# Side-chain swaps in an antibody Fv against the *Variovorax* protease inhibitor Inh

The target was the protease inhibitor Inh from an unclassified *Variovorax*.

Target sequence (residues cited without a prefix): MNRMPMLCLIAFTALNCDAQTEALDGAWVAKWNAPNGTGREAKVAIKGEQGTWKMATSRMNREDPCNGNPIPFDVSKSDEGVAFAMSPSKGMAGCGQDYTLKMKKVDDKTMEGSFRDGRTFTVTRQ

Starting Fv (heavy chain H: and light chain L:, each numbered sequentially): VH: QVQLVQSGAEVKETGESLNISCKVSGNPFLRAPTSWVRQMPGNGLEWMGRIILLRSDTNYRPSFQGHVTISADKSTSTAYLQWRSLKASDTAMYYCARDPDPNPMEDLPFLIFSIWGQGTMVTVSS VL: EIVMTQSPLTLPVTPGAPASISCRSSQSVVLGNVINVLDWYLQKPGQSPQLLIYLASNRDSGVPDRFSGSGSGTDFTLKISRVEAEDVGVYYCMQSLGNSDFGQGTRLEIK

Predicted complex (target, then binder):
Amino acid sequence: MNRMPMLCLIAFTALNCDAQTEALDGAWVAKWNAPNGTGREAKVAIKGEQGTWKMATSRMNREDPCNGNPIPFDVSKSDEGVAFAMSPSKGMAGCGQDYTLKMKKVDDKTMEGSFRDGRTFTVTRQ
Amino acid sequence: QVQLVQSGAEVKETGESLNISCKVSGNPFLRAPTSWVRQMPGNGLEWMGRIILLRSDTNYRPSFQGHVTISADKSTSTAYLQWRSLKASDTAMYYCARDPDPNPMEDLPFLIFSIWGQGTMVTVSS
Amino acid sequence: EIVMTQSPLTLPVTPGAPASISCRSSQSVVLGNVINVLDWYLQKPGQSPQLLIYLASNRDSGVPDRFSGSGSGTDFTLKISRVEAEDVGVYYCMQSLGNSDFGQGTRLEIK
Repeated sequence: MNRMPMLCLIAFTALNCDAQTEALDGAWVAKWNAPNGTGREAKVAIKGEQGTWKMATSRMNREDPCNGNPIPFDVSKSDEGVAFAMSPSKGMAGCGQDYTLKMKKVDDKTMEGSFRDGRTFTVTRQ
Repeated sequence: QVQLVQSGAEVKETGESLNISCKVSGNPFLRAPTSWVRQMPGNGLEWMGRIILLRSDTNYRPSFQGHVTISADKSTSTAYLQWRSLKASDTAMYYCARDPDPNPMEDLPFLIFSIWGQGTMVTVSS
Repeated sequence: EIVMTQSPLTLPVTPGAPASISCRSSQSVVLGNVINVLDWYLQKPGQSPQLLIYLASNRDSGVPDRFSGSGSGTDFTLKISRVEAEDVGVYYCMQSLGNSDFGQGTRLEIK
């Protein structure tokens, strides 16, 4: 029997060599600025190929169906980066249509993406 | 996916009332503005006003303030444009339009019209 | 109210030739010193308007790359690198910093 890759030895069974999915597992914080410079953040949790994105609540947004409700997403990886396929209305009806957040890894703890207006957001491991 | 479906064409006389509708189907982000746009025969596009369905929050071009009323029914995701007393100069095509790509993390009240209704032709005879 | 002025108002073009449409605003349409809130729309004959370019320079999904937008502050330009027959229609710029104001339109015609 030939030598196995080191990653497969850690998680030894033939089905457990998918270590790339587990590399994103855990708690993250997303941060960005509103157009007027006010800081915004969301708590992000990833397990496997799924996650949730929960924006910080504010008193002015209490009636917003997205506010305080986690937005579920599916995670995918490619040679172009990491994508979150967001499903806002699966979290709460009226929270909007599906969209995709595309990111690239900046370092071991940080991913960075952009909104359609060119503002950036970061997603940082906690 | 979000679509805008407008009520059918209307033939009216000066002084009559009218209510036309724009139903936002799919899973709309209720905080995104829905606008009404007028196009008089042979003329360009003219923004009339908008409503944010979540709170029935309206804003009008001043020239339309007091002549038309924009309203909504949040439970049916429907916006309305209403006249108490039509003028011959109200003869026009009326479109509803909105941003179908709401990103709940964007604090952008921009009126980017990625989706348009099919239009409602209103003809007002004297 | 921000007055949006387009030039030219009628633009006859030979197929395959480039086209350029100017849009000038009576005051700045920049939010937070960064975001140019200026969009471009095309209304083809008998159709609802369609978005081409948003926030000055971003092509909407499905818009051919022969369309490009540029400019900042008060001066904006829509360019078509090679006009095709399907590009016939009326082009509008629009600012949406708060309220919205359309330009008067530019009718593109095949010569």

All structures and effects on binding were computed by structure prediction, and none was measured.

## Mutant 1: N to W at position L:58

In the starting design, which served as the first baseline, L:N58 of CDR-L2 only grazed R116. Predicted binding was weaker with tryptophan, and the swap was dropped. The mutant could not be placed reliably on the target, so no contacts were available to explain the loss.

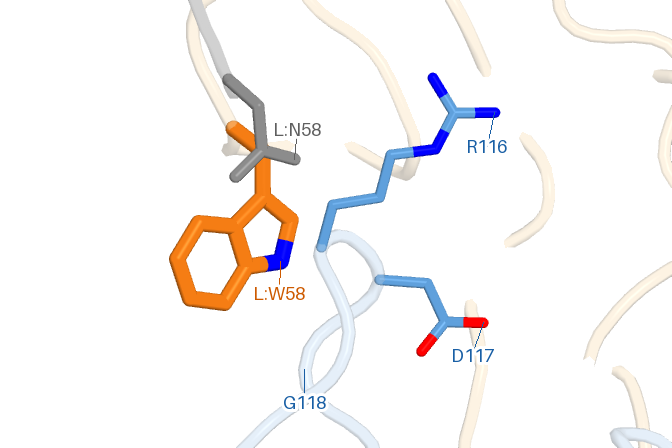
N to W at position L:58, with the old side chain in gray, the new one in orange and target residues R116, D117 and G118 in blue. Each close-up shows one of several predicted models, with close polar atoms joined by dashes; the description keeps to bonds found in a majority of the models.

## Mutant 2: D to T at position H:99 and D to M at position H:107

Both CDR-H3 aspartates formed salt bridges, H:D99 with R116 and H:D107 with R40, and the latter also rested against A34. Replacing them weakened predicted binding, and the baseline stood. The modelled complex was too uncertain to interpret. Removing acidic partners of the target's arginines was a plausible cause, though neither swap was tested alone.

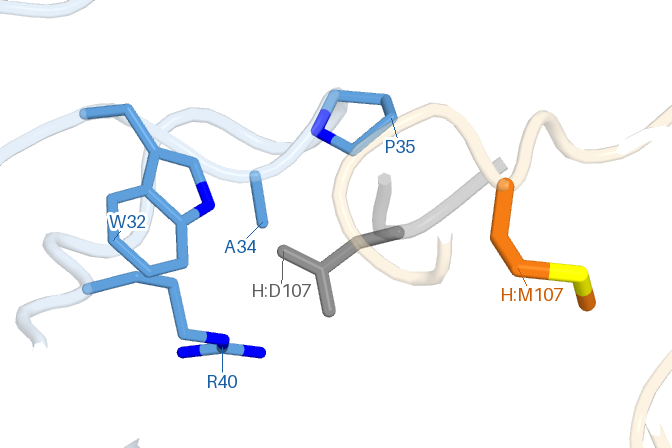
D to M at position H:107, beside target residues W32, A34, P35 and R40.

## Mutant 3: L to G at position H:54 and M to L at position H:105

H:L54 of CDR-H2 lay against E63 and D64. H:M105 of CDR-H3 sat in a hydrophobic pocket of W32, W53, M55, Y99, L101 and F115, with its backbone hydrogen-bonded to W32. Predicted binding was essentially unchanged, and the pair was not adopted.

H:L105 reproduced the methionine's contacts, as suited a nonpolar residue of similar size, while H:G54 only brushed E63. The swaps could have been individually neutral or could have offset each other.

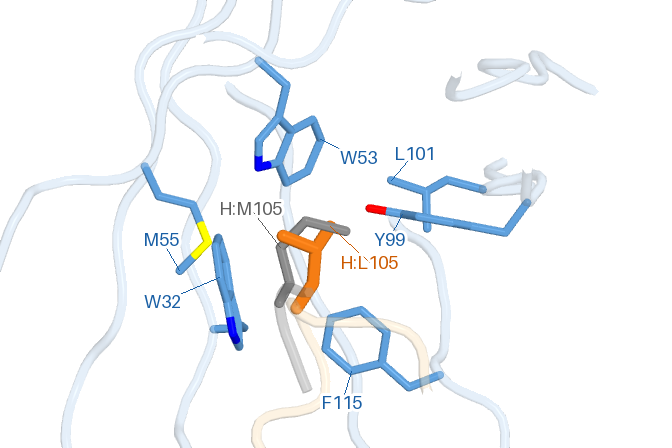
M to L at position H:105, among target residues W32, W53, M55, Y99, L101 and F115.

## Mutant 4: I to Q at position H:112

H:I112 of CDR-H3 made marginal contact with R116. The glutamine mutant was predicted to bind more weakly and was discarded. It yielded no dependable binding geometry, which left the cause open, although the nonpolar isoleucine may have helped support the loop.

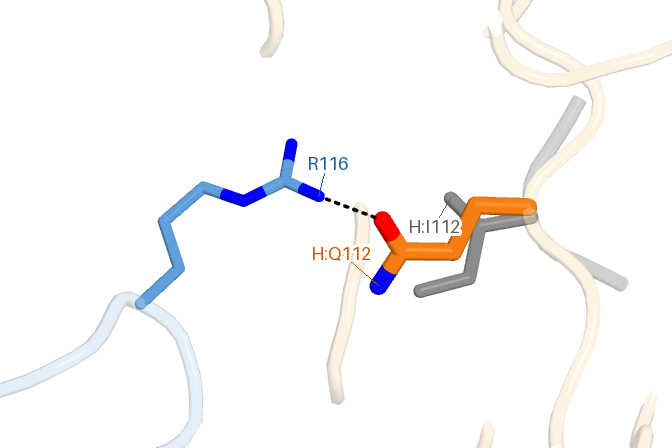
I to Q at position H:112, near target residue R116.

## Mutant 5: P to K at position H:28 and P to L at position H:100

H:P28 of CDR-H1 lightly touched G94 and G96, and H:P100 of CDR-H3 just reached Q97. Predicted binding stayed about level, so the baseline was retained.

H:K28 grazed Q97, and H:L100 found no lasting partner. The H:L54 contact with E63, the H:M105 contact with M55 and the H:E106 salt bridge to R116 all disappeared. The contacts did not explain why these losses cost so little.

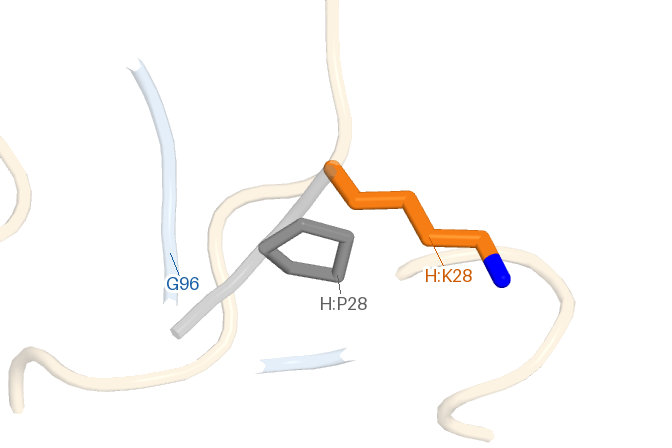
P to K at position H:28, near target residue G96.

## Mutant 6: D to E at positions H:101 and H:107

In CDR-H3, H:D101 skimmed Q97 and R116, while H:D107 contacted A34 and paired with R40. Lengthening both acids gave stronger predicted binding, and this mutant became the baseline.

H:E101 only brushed Q97, and H:E107 kept the R40 salt bridge but left A34. An extra methylene may have let a carboxylate reach its partner with less strain on the loop, but this comparison did not separate the two swaps.

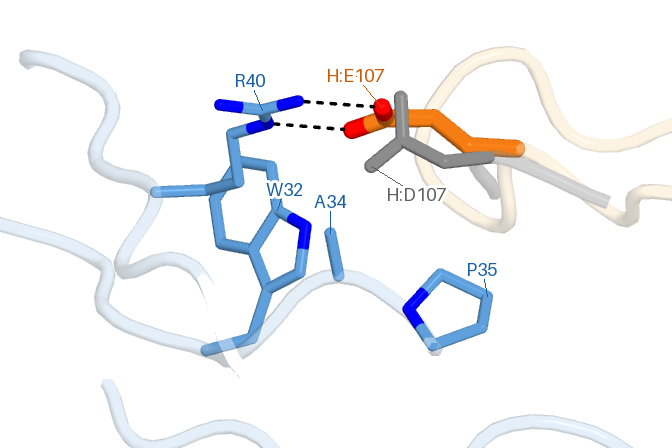
D to E at position H:107, with target residues W32, A34, P35 and R40.

## Mutant 7: F to S at position H:29 and P to R at position H:100

Neither H:F29 of CDR-H1 nor H:P100 of CDR-H3 touched the target consistently in the new baseline. Predicted binding was stronger after the swaps, and both were carried forward.

H:S29 grazed G96, and H:R100 hydrogen-bonded to Q97 through its own backbone. H:N27 gained hydrogen bonds with the backbone of G96 and Q97, and H:L108 settled against D117. Removing a bulky ring, a rigid proline or both may have let the loops fit this stretch of target backbone more closely.

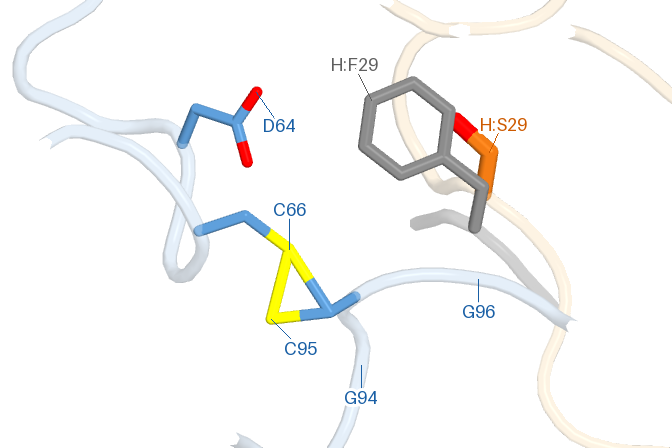
F to S at position H:29, with target residues D64, C66, G94, C95 and G96.

## Mutant 8: P to L at position H:104 and E to T at position H:106

These positions flanked the pocket residue H:M105. H:P104 leaned on Y99, and H:E106 lay against F115 and R116. The glutamate also formed a salt bridge with R116, hydrogen-bonded to that residue's backbone and bonded to R119 through its own. The swaps weakened predicted binding and were rejected.

H:L104 had no stable contact, and H:T106 kept only the F115 and R119 interactions. H:N27 lost its bonds to G96 and Q97, and H:M105 drew away from L101. The short, neutral threonine could not replace the charge pair, and losing proline may also have loosened the loop.

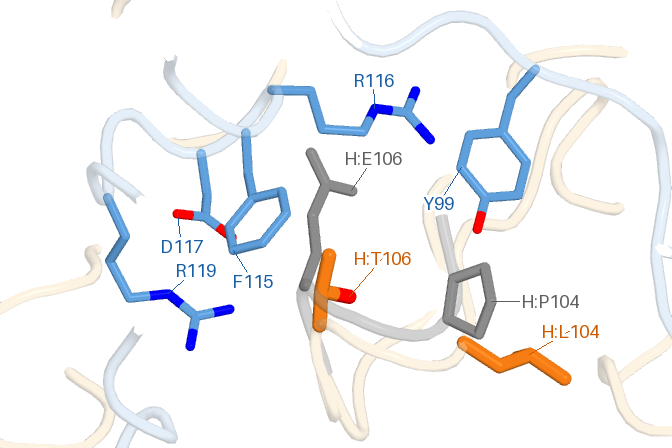
P to L at position H:104 and E to T at position H:106, with target residues Y99, F115, R116 and R119.

## Mutant 9: E to D at position H:107

H:E107 rested on P35 and formed a salt bridge with R40. With the original aspartate restored, predicted binding was far weaker, so glutamate stayed.

H:D107 still paired with R40 but contacted A34 instead, while H:E106 lost its packing against R116 and H:L108 its packing against D117. This single swap isolated side-chain length from charge. The shorter acid probably reached R40 only by displacing its neighbors.

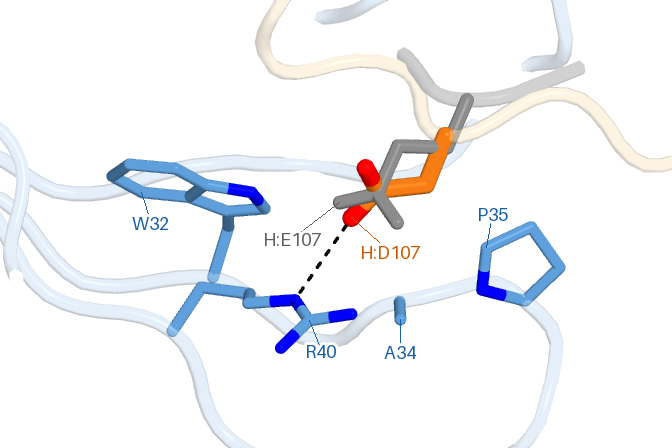
E to D at position H:107, alongside target residues W32, A34, P35 and R40.

## Mutant 10: R to L at position H:31 and E to L at position H:107

H:R31 of CDR-H1 lay against D64 in a salt bridge, and H:E107 engaged P35 and R40. The double leucine mutant had much weaker predicted binding and was set aside.

H:L31 still touched D64 without the charge pair, and H:L107 made no persistent contact. H:E106 picked up R40 and W32, and the H:E101 backbone bonded to R116. However, H:N103 left Y99, and H:M105 lost its W32 hydrogen bond and L101 contact. The rearranged loop apparently could not make up for the missing salt bridges.

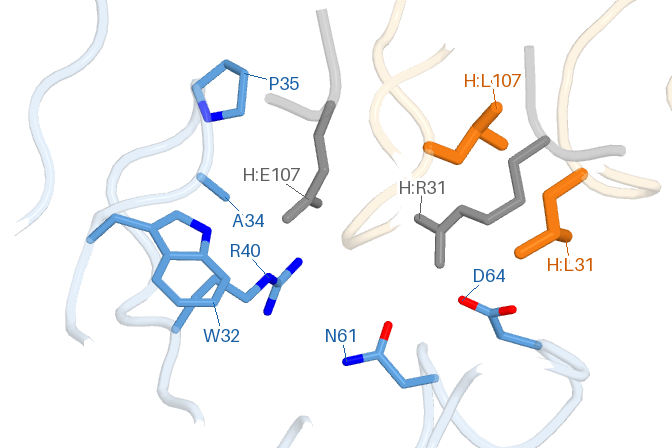
R to L at position H:31 and E to L at position H:107, with target residues P35, R40, N61 and D64.

## Mutant 11: M to L at position H:105

H:M105 still occupied the pocket of W32, W53, M55, Y99, L101 and F115. Introduced alone, leucine strengthened predicted binding and entered the baseline.

It kept the same pocket contacts and the backbone bond to W32. Elsewhere, H:N27 gained a hydrogen bond to S89, while H:V2 left Q97 and H:L54 left E63. The branched, less flexible leucine may have filled the pocket at a lower entropic cost. In mutant 3, any such benefit could have been masked by H:G54 or by the different baseline.

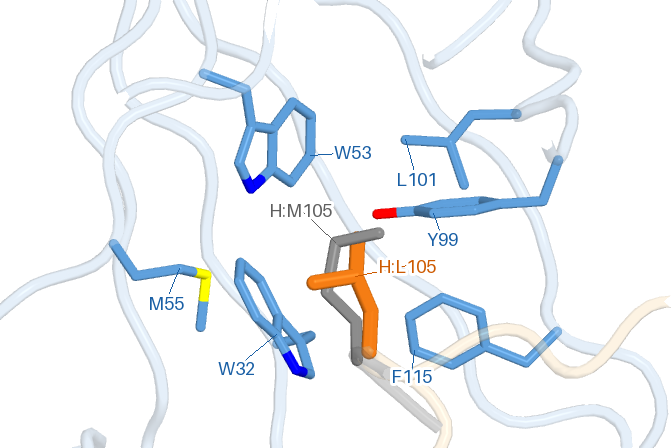
M to L at position H:105, surrounded by target residues W32, W53, M55, Y99, L101 and F115.

## Mutant 12: N to G at position H:103 and L to G at position L:55

H:N103 of CDR-H3 sat against Y99, and L:L55 of CDR-L2 against D117. Predicted binding became far weaker, and neither glycine was kept.

H:G103 scarcely reached Y99, and L:G55 had no steady partner. The H:N27 bond to S89, the H:R55 salt bridge to E63 and the H:E101 contact with Y99 also vanished, although H:V2 gained Q97 and H:L30 gained G94. Lost packing and added flexibility at either site were likely causes.

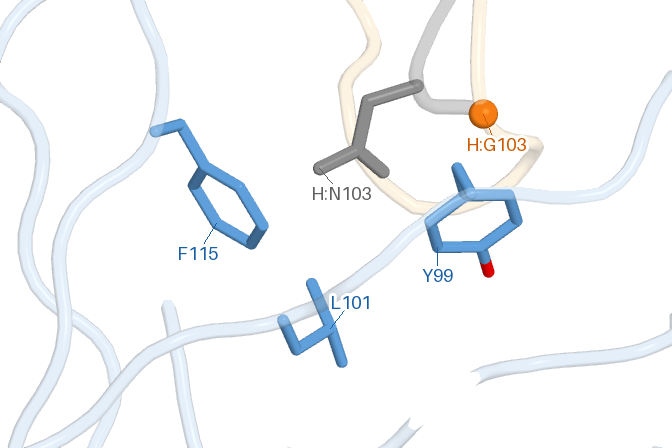
N to G at position H:103, with target residues Y99, L101 and F115.

## Mutant 13: N to H at position H:27 and E to Y at position H:107

H:N27 of CDR-H1 hydrogen-bonded to S89 and the G96 backbone, and H:E107 paired with R40. The two aromatic replacements made predicted binding much weaker, leaving the baseline in place.

H:H27 traded those hydrogen bonds for packing against S89 and a backbone-to-backbone bond with Q97, while H:Y107 held no lasting contact. H:V2 and H:L30 gained bonds to Q97 and G94, respectively, but H:E101 and H:N103 left Y99, and H:P102 left Q97. Losing the R40 salt bridge plausibly contributed, although the histidine's share was unknown.

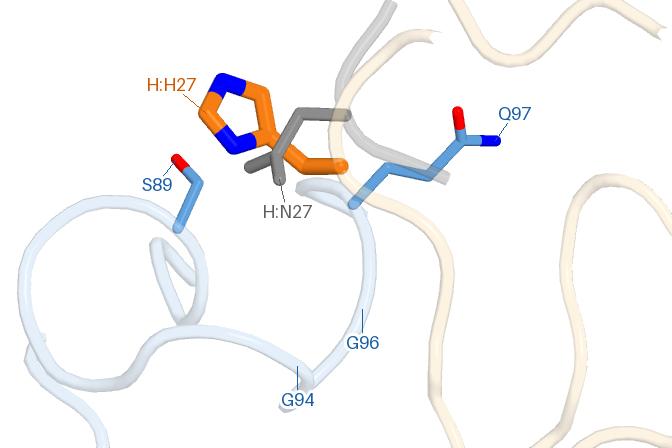
N to H at position H:27, with target residues S89, G94, G96 and Q97.

## Mutant 14: R to L at position H:98 and L to Y at position H:105

H:R98, at the base of CDR-H3, grazed Q97, and H:L105 filled the hydrophobic pocket. Far weaker binding was predicted for this pair, and it was discarded.

H:L98 made no consistent contact. H:Y105 retained W32, W53 and M55 but exchanged Y99, L101 and F115 for I71 and a hydrogen bond to the C66 backbone. Contacts from H:N27, H:E101 and H:P102 were lost as H:V2 and H:L30 gained others. Tyrosine was probably too large and polar to sit as leucine had, though the swap at H:98 may also have disturbed the loop.

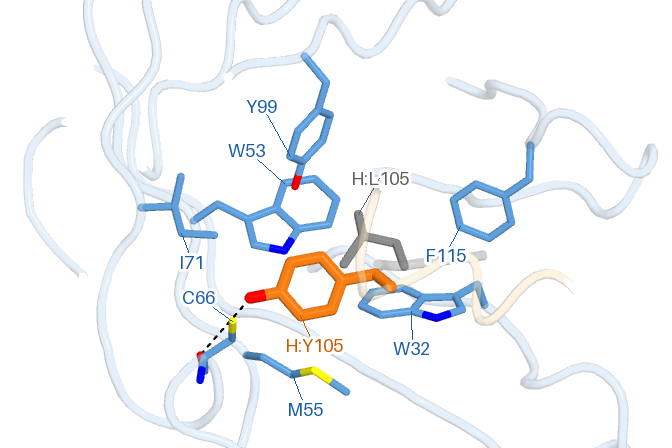
L to Y at position H:105, with target residues W32, W53, M55, C66, I71, Y99 and F115.

## The final design and the target's preferences

Mutant 11 was the best design, with far stronger predicted binding than the start and a confidently modelled interface. It carried F to S at position H:29, P to R at position H:100, D to E at positions H:101 and H:107, and M to L at position H:105.

Final Fv: VH: QVQLVQSGAEVKETGESLNISCKVSGNPSLRAPTSWVRQMPGNGLEWMGRIILLRSDTNYRPSFQGHVTISADKSTSTAYLQWRSLKASDTAMYYCARDREPNPLEELPFLIFSIWGQGTMVTVSS VL: EIVMTQSPLTLPVTPGAPASISCRSSQSVVLGNVINVLDWYLQKPGQSPQLLIYLASNRDSGVPDRFSGSGSGTDFTLKISRVEAEDVGVYYCMQSLGNSDFGQGTRLEIK

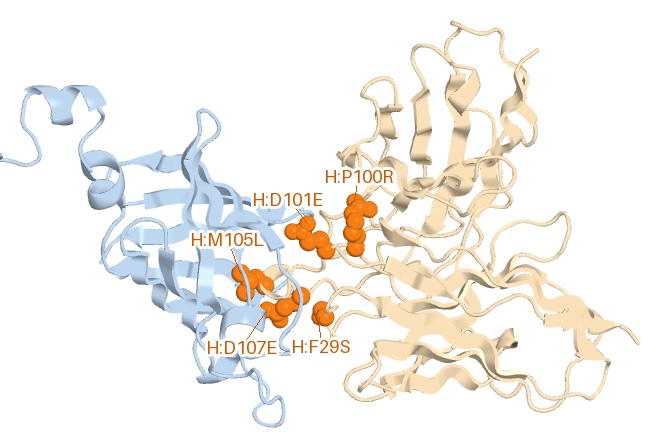
The final complex, with the target in pale blue, the binder in pale orange and side chains that differ from the start as orange spheres.

The predictions favored an interface carried by CDR-H3, with a medium-sized aliphatic residue, preferably leucine, at H:105 in the pocket lined by W32, W53 and F115. Around it they favored acids facing the target's arginines: H:D99 and H:E106 for R116, and glutamate rather than aspartate at H:107 for R40.

Support for the other positions came from modelled contacts and paired swaps, and was less direct. It pointed to a small residue at H:29 together with arginine in place of proline at H:100, a hydrogen-bonding amide at H:27, and arginines at H:31 and H:55 opposite D64 and E63. It also pointed to side chains at H:103, H:104 and L:55 that could cover Y99 and D117.

The predictions disfavored shortening the acid at H:107, tryptophan at L:58 and glutamine at H:112. They also went against combinations that replaced salt-bridging residues with neutral ones, trimmed H:103 and L:55 to glycine, or put tyrosine in the pocket.